# Designing a minibinder against a GNAT family acetyltransferase

A tryptophan on a helix, beside a strand available for backbone pairing, marks this site on a GNAT family acetyltransferase from Alphaproteobacteria.

Target sequence: MVGTLQITFLAGLSRKGAWRGQIEAVRVAGHRRSGGIGRQMMEWAIAQCRARGCSLVQLTTDRSRADAHRFYESLGFIGSHLGYKKSL

Starting minibinder, 72 residues: MKEVEFEIYAKGKKNGFKVADKIVKKYMKILEKKGMNLTFTMEISDDGNFEVKVRADVSEKDLKDIIKKVLS

Folding the sequences together gives this model.
Amino acid sequence: MVGTLQITFLAGLSRKGAWRGQIEAVRVAGHRRSGGIGRQMMEWAIAQCRARGCSLVQLTTDRSRADAHRFYESLGFIGSHLGYKKSL
Amino acid sequence: MKEVEFEIYAKGKKNGFKVADKIVKKYMKILEKKGMNLTFTMEISDDGNFEVKVRADVSEKDLKDIIKKVLS
Repeated sequence: MVGTLQITFLAGLSRKGAWRGQIEAVRVAGHRRSGGIGRQMMEWAIAQCRARGCSLVQLTTDRSRADAHRFYESLGFIGSHLGYKKSL
Repeated sequence: MKEVEFEIYAKGKKNGFKVADKIVKKYMKILEKKGMNLTFTMEISDDGNFEVKVRADVSEKDLKDIIKKVLS
């Protein structure tokens, strides 16, 4: 396995303009990180969300991973919100 | 009405992103009007092969309709 990602289209209560794309499980094997495959996968996922008519695409990442923060920011993501989780 | 989970796997070689595009378009068209969340997982192997998994939670009625459309 070289790379993986997951996209979910969230149908919500709204129509075309309120659909959201959610990206998760983005991973690239260490021996292939410098090959740009992570960017290719992310650009593909964003294009799918755009083609679907999503008004935004969102993801979360660990607060401690500055390298991931820089990567997603280079793709145009903005850390505009806080994510809260509650264990059940 | 109970919901059931289904998964479909599709594999491709060369032009994997183009194959993934076709898979996503197909299942979005089949599933989008059901008002459900759709999940696509893409995996790339070292030989450049792609696997795309499509997952959705659907009602039993909708599952029958989806199977009919997939087989047509």

That tryptophan is target W44. The binder lays its first helix against it and runs its second strand along target V2 to F9. All structures and shifts in binding here come from computation, not experiment. Each variant is compared with the parent sequence, the best design so far. Residues belong to the binder unless marked as the target's.

1. What does N37L+L38E+M42E do? Loop residue N37 contacts target L10 and A11, L38 pairs with target F9, and M42 rests against target L5, M41 and W44. Result: Predicted affinity is lower, and the parent sequence stays. The binder cannot be placed reliably. Burying a charge at 42 is a plausible cause, though the mutations are not separated.

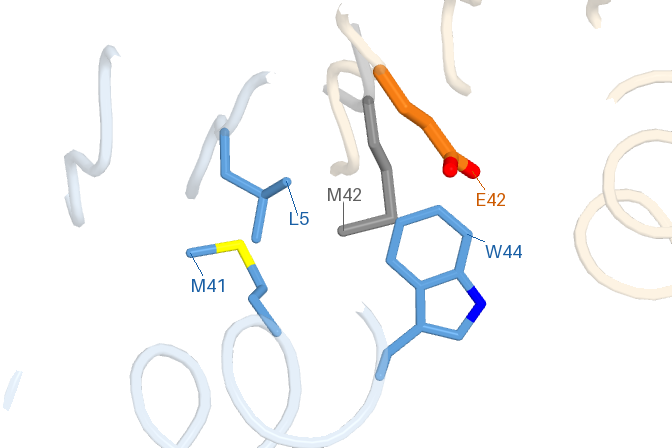
M42E is laid onto the earlier pose near target L5, M41 and W44, with the old side chain gray, the new one orange and target residues blue. In every panel, a dashed line is a polar contact in that particular model; some don't hold up in repeat predictions, and the text doesn't count them.

2. How does A20R+L38M fare, given that helix residue A20 sits against target W44 and L38 pairs with target F9? Result: The pair is predicted to be damaging. No dependable arrangement emerges, perhaps because arginine needs more room than the tryptophan leaves.

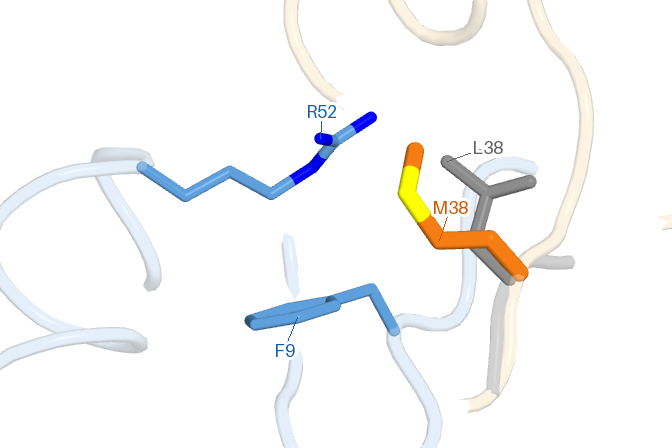
L38M is shown with target F9 and R52.

3. What about E32D+L38V, which shortens the loop residue salt-bridged to target R52 and alters the strand opposite target F9? Result: The modelled interaction gets stronger, and this becomes the parent sequence. D32 keeps the bridge and meets target W19, V38 keeps the pairing, and F17 reaches target I37. Valine's preference for strands may help, as may the shorter acid.

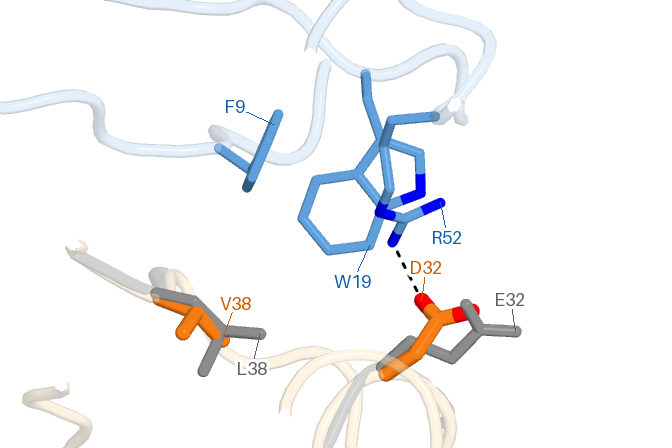
L38V and E32D appear with target F9, W19 and R52.

4. What follows from D32K+I44Q? D32 bridges to target R52, while I44 pairs with target V2 and G3 and leans on target I37 and M41. Result: The variant is inferior by the score. K32 trades the salt bridge for a hydrogen bond to the backbone of target R52, and Q44 keeps only the pairing. Charge reversal and lost hydrophobic contact could both contribute.

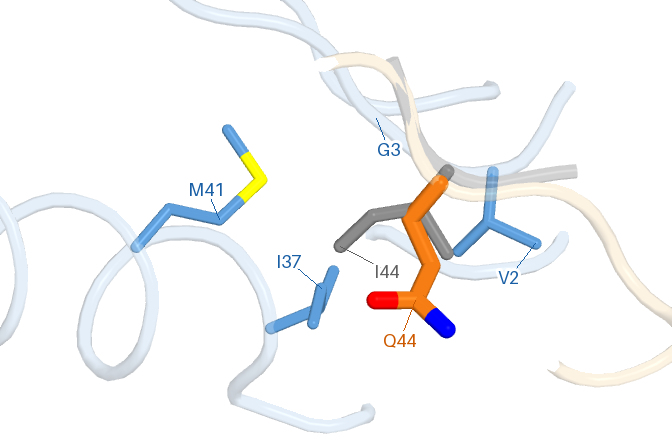
I44Q is shown among target V2, G3, I37 and M41.

5. Helix residue D21 hydrogen-bonds to target W44 and Q48, so what does D21T change? Result: Predicted affinity is higher, and the mutation is carried forward. Threonine preserves those bonds and also nestles against target Q48. Its methyl group and lack of charge probably suit this partly hydrophobic surface.

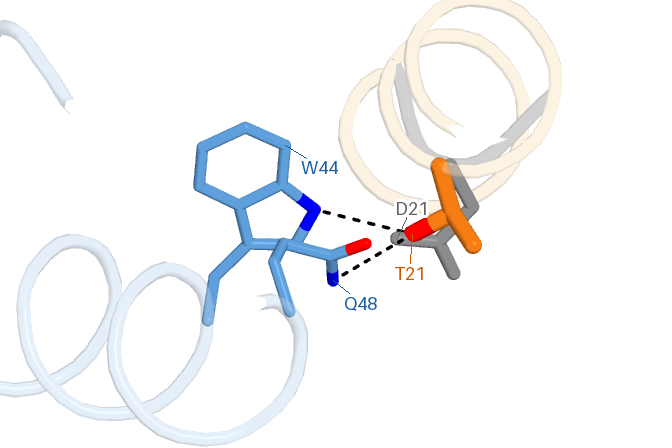
D21T appears beside target W44 and Q48.

6. What happens with F17A+M28F? On the helix, F17 covers target I37, Q40, M41 and W44, and M28 touches target F9 and R52. Result: The modelled interaction gets much weaker, and the binder's position becomes uncertain. Removing the broad ring at 17 is a likely cost, but added bulk at 28 may share the blame.

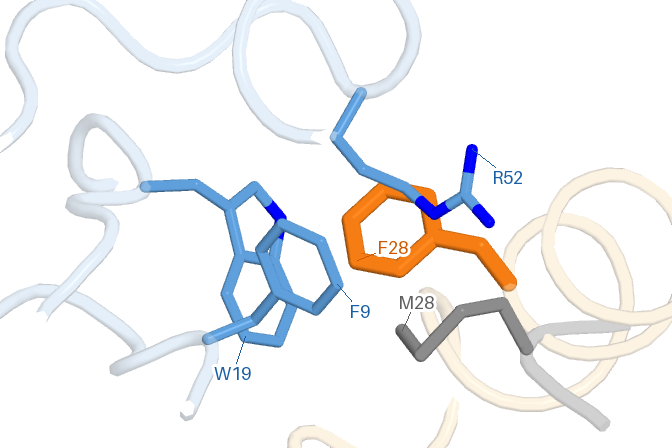
M28F is drawn with target F9, W19 and R52.

7. Strand residue F40 pairs with target I7 and lies against target F9. How does F40M compare? Result: Predicted affinity is far lower. Methionine retains those contacts, but V24 leaves target F9 and T41 loses its hydrogen bond to target Q6. The rigid ring may organize its neighbours in a way a flexible chain cannot.

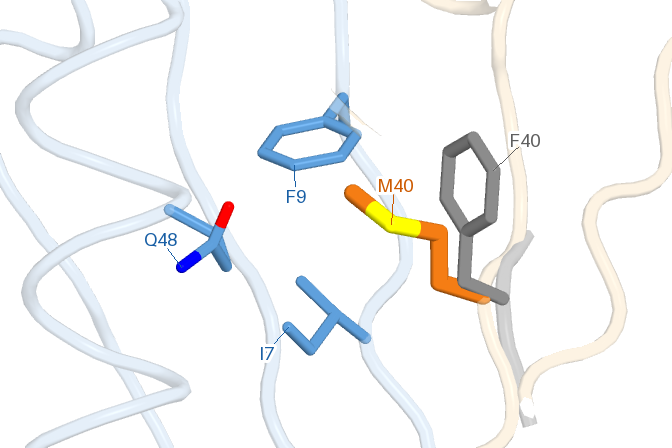
F40M is shown near target I7, F9 and Q48.

8. What of M42L+D46E+G48D? M42 contacts target L5, M41 and W44, loop residue D46 contacts target M1, and G48, on the third strand, has no lasting partner. Result: The combination is predicted to be advantageous and becomes the parent sequence. L42 stays against target M41 and W44, E46 meets target V2 and hydrogen-bonds to target H31, and D48 forms a salt bridge with target R32. The acids plausibly complement this basic patch, though no mutation earns sole credit.

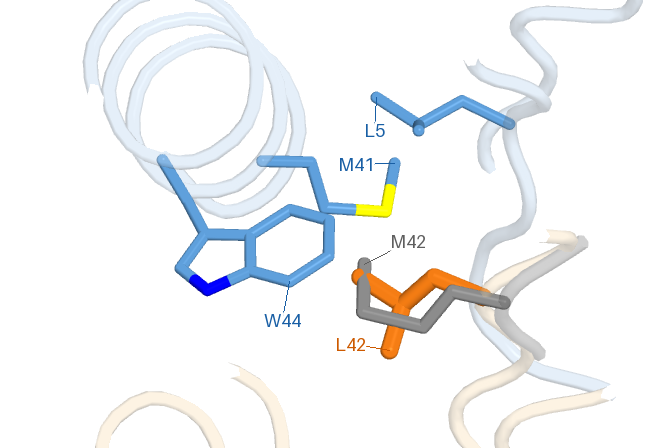
M42L appears with target L5, M41 and W44.

9. What does M28W do where methionine meets target F9 and R52? Result: The modelled interaction gets weaker. Tryptophan additionally reaches target W19, but the bridge from D32 to target R52 disappears. The large ring seems to disturb a neighbouring interaction worth more than the one it adds.

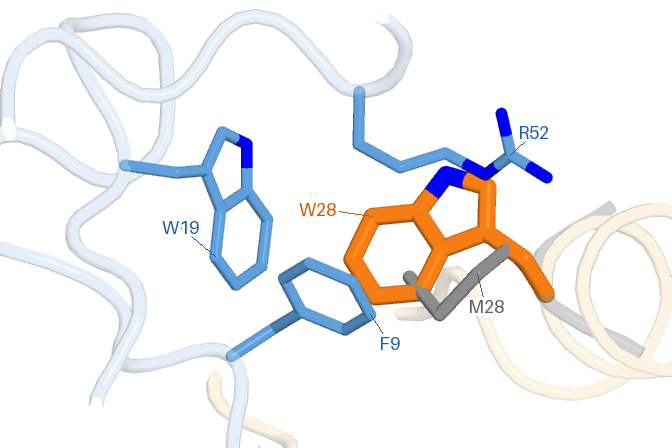
M28W is shown beside target F9, W19 and R52.

10. How about F17R+T21S, with F17 spread across the target helix from I37 to W44, and T21 bonded to target W44 and Q48? Result: This variant is far inferior by the score. R17 offers only a hydrogen bond to target Q40, and S21 keeps its bonds but loses the snug fit against target Q48. Lost nonpolar contact is the likely explanation.

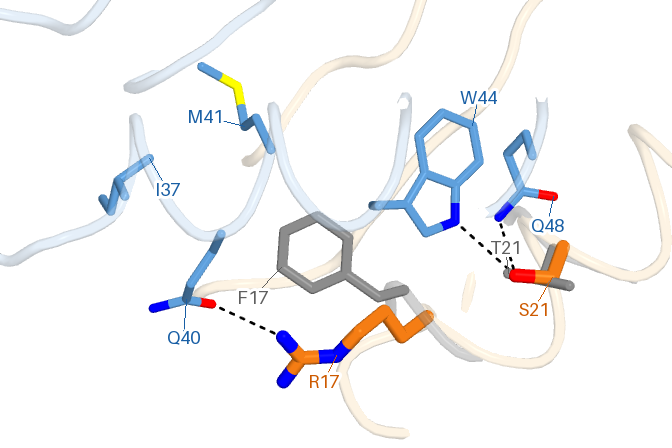
F17R and T21S appear with target I37, Q40, M41, W44 and Q48.

11. A20 faces target W44, and F40 contacts target I7 and F9. What does A20E+F40Y bring? Result: Predicted affinity is much lower. Y40 extends to target W44 and Q48, but E20 has no stable contact, and F17 and T21 lose their hydrogen bonds to target W44. Either the new charge or the added hydroxyl could unsettle the fit around the tryptophan.

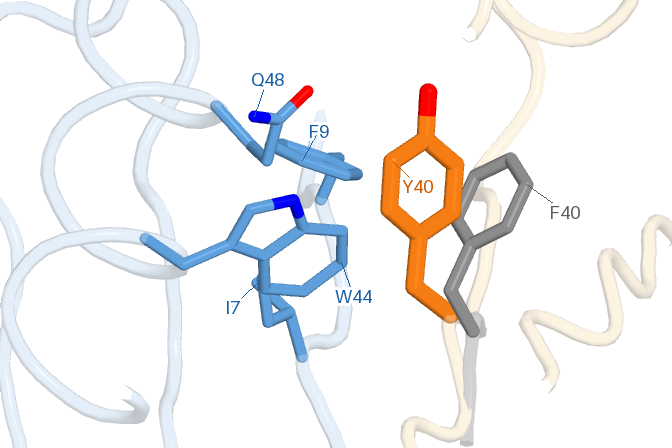
F40Y is drawn among target I7, F9, W44 and Q48.

12. What comes of A10I+F17Y? A10, on the first strand, has no regular target partner, while F17 covers target I37, Q40, M41 and W44. Result: The variant is superior by the score and is the new parent sequence. Y17 keeps those contacts except target I37, V24 regains target F9, and I10 stays off the interface. Tyrosine may suit the polar edge near target Q40, or isoleucine may steady the fold.

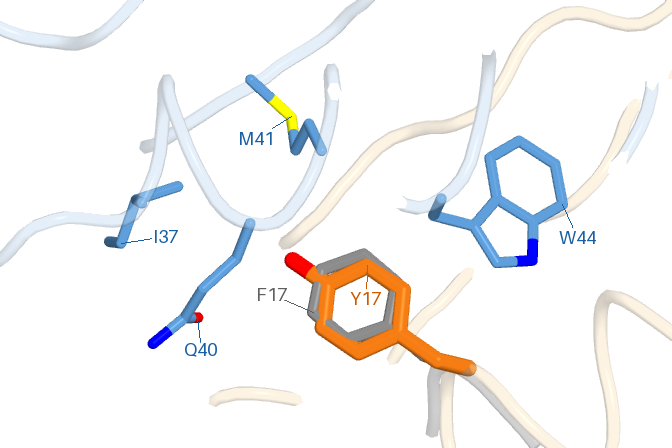
F17Y is shown against target I37, Q40, M41 and W44.

13. And M36Y+L42M? Loop residue M36 only grazes target F9, A11 and W19, while L42 presses on target M41 and W44. Result: The pair is predicted to be severely damaging. Y36 finds no lasting partner, and M42 loses target M41. Since earlier parent sequences carry M42, tyrosine is a reasonable suspect, but its effect is not isolated.

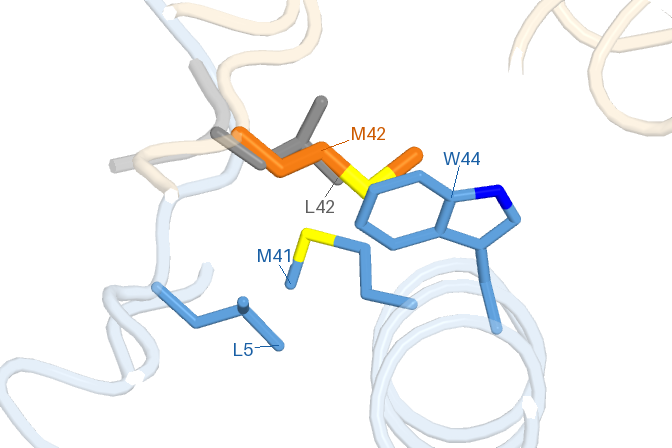
L42M appears near target L5, M41 and W44.

14. What does M28F+N37P do? M28 touches target F9 and R52, and N37 touches target L10 and hydrogen-bonds to the backbone of target A11. Result: The modelled interaction gets far weaker. F28 adds target W19, while P37 gives up asparagine's contacts and merely brushes target F9. Proline cannot donate a hydrogen bond and may distort the entry to the strand, though F28 could also cost something.

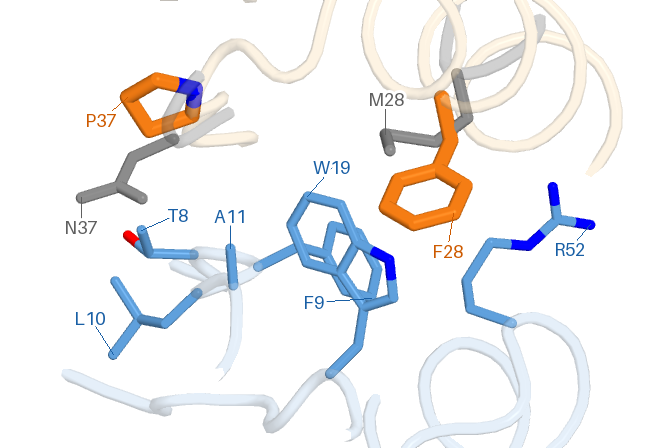
M28F and N37P are shown with target T8, F9, L10, A11, W19 and R52.

15. Does E51V matter, at a third-strand position with no persistent target contact? Result: Predicted affinity is essentially unchanged, and the parent sequence is kept. Valine also stays clear of the target, which probably explains the tolerance.

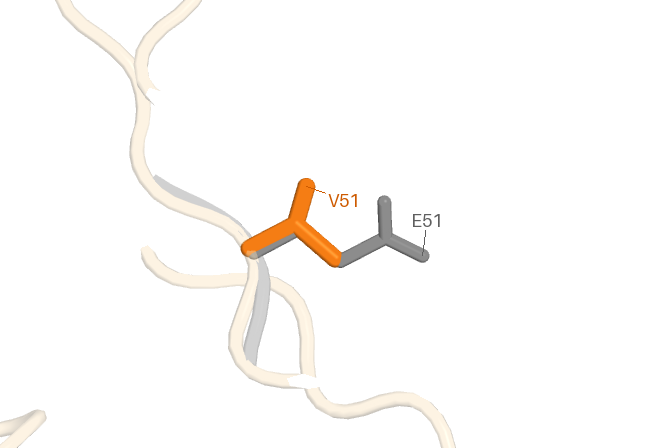
E51V is shown with no target residue close enough to draw.

16. How does M28F+E43S+S45T compare? M28 meets target F9 and R52, while along the strand E43 skims target G3 and T4, and S45 skims target M1 and V2. Result: It is inferior by the score. F28 and T45 keep the same partners, and S43 touches target M1 and hydrogen-bonds to target T4. However, V24 leaves target F9 and T41 loses its bond to target Q6, which may outweigh the gains.

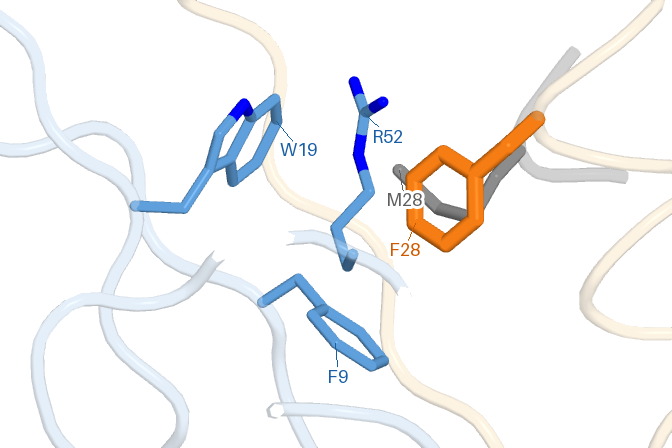
M28F appears alongside target F9, W19 and R52.

17. What does F40W do, where phenylalanine pairs with target I7 and rests on target F9? Result: Predicted affinity is much lower. W40 holds those contacts, but V24 parts from target F9 and N37 from target L10. Taken with the methionine and tyrosine variants, this suggests a space closely fitted to phenylalanine.

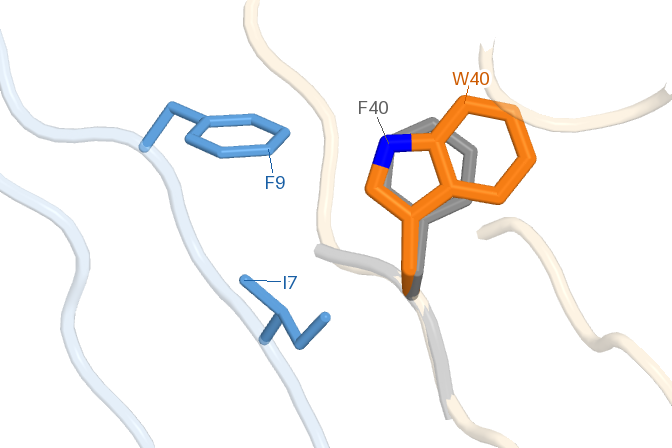
F40W is drawn with target I7 and F9.

18. Helix residue V24 touches target F9 and W44. What is the effect of V24A? Result: The mutation is predicted to be highly damaging, and the complex cannot be modelled with confidence. Alanine probably leaves a gap between the target's aromatic rings.

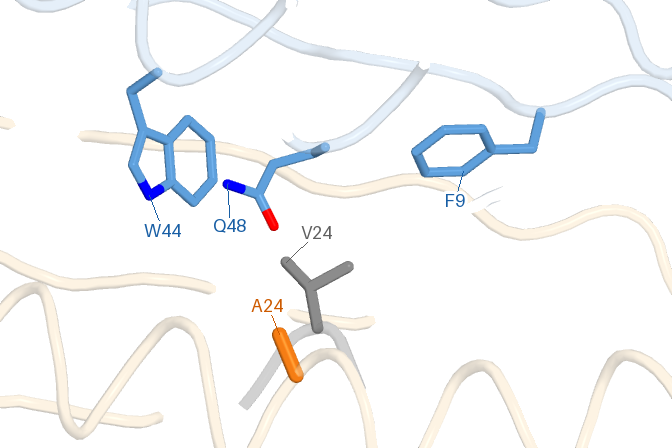
V24A is shown near target F9, W44 and Q48.

The best design is variant 12, which carries A10I+F17Y+D21T+E32D+L38V+M42L+D46E+G48D. Its predicted affinity is far higher than that of the starting design, and its interface is modelled with confidence.

Final sequence: MKEVEFEIYIKGKKNGYKVATKIVKKYMKILDKKGMNVTFTLEISEDDNFEVKVRADVSEKDLKDIIKKVLS

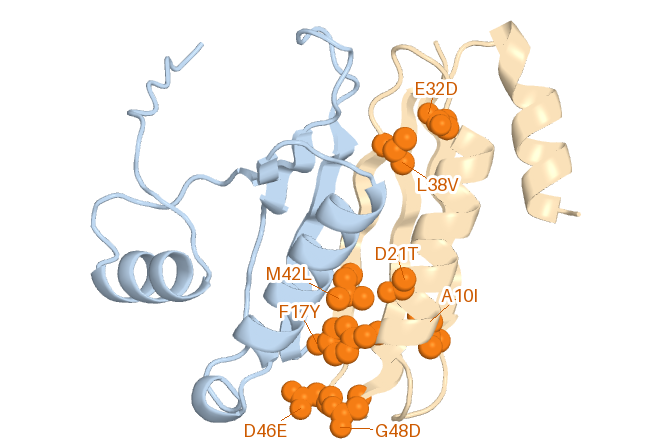
The whole final complex has the target pale blue and the binder pale orange, with side chains that differ from the start as orange spheres.

What, then, does this target want? The predictions favor a strand whose positions 38, 40, 42 and 44 pair with the target backbone from V2 to F9, beside a helix covering target W44. On the strand they favor phenylalanine at 40 and aliphatic side chains at 42 and 44. On the helix they favor an aromatic ring at 17, alanine at 20, threonine at 21, valine at 24 and flexible methionine at 28. At the edges they favor asparagine at 37 and acids at 32, 46 and 48, facing target R52, H31 and R32 respectively. The evidence is cleanest at 21, 24, 28 and 40, where mutations are tested alone. The predictions argue against charges in the hydrophobic centre, rings at 28, shrinking 24 and replacing F40, even when a replacement touches more of the target.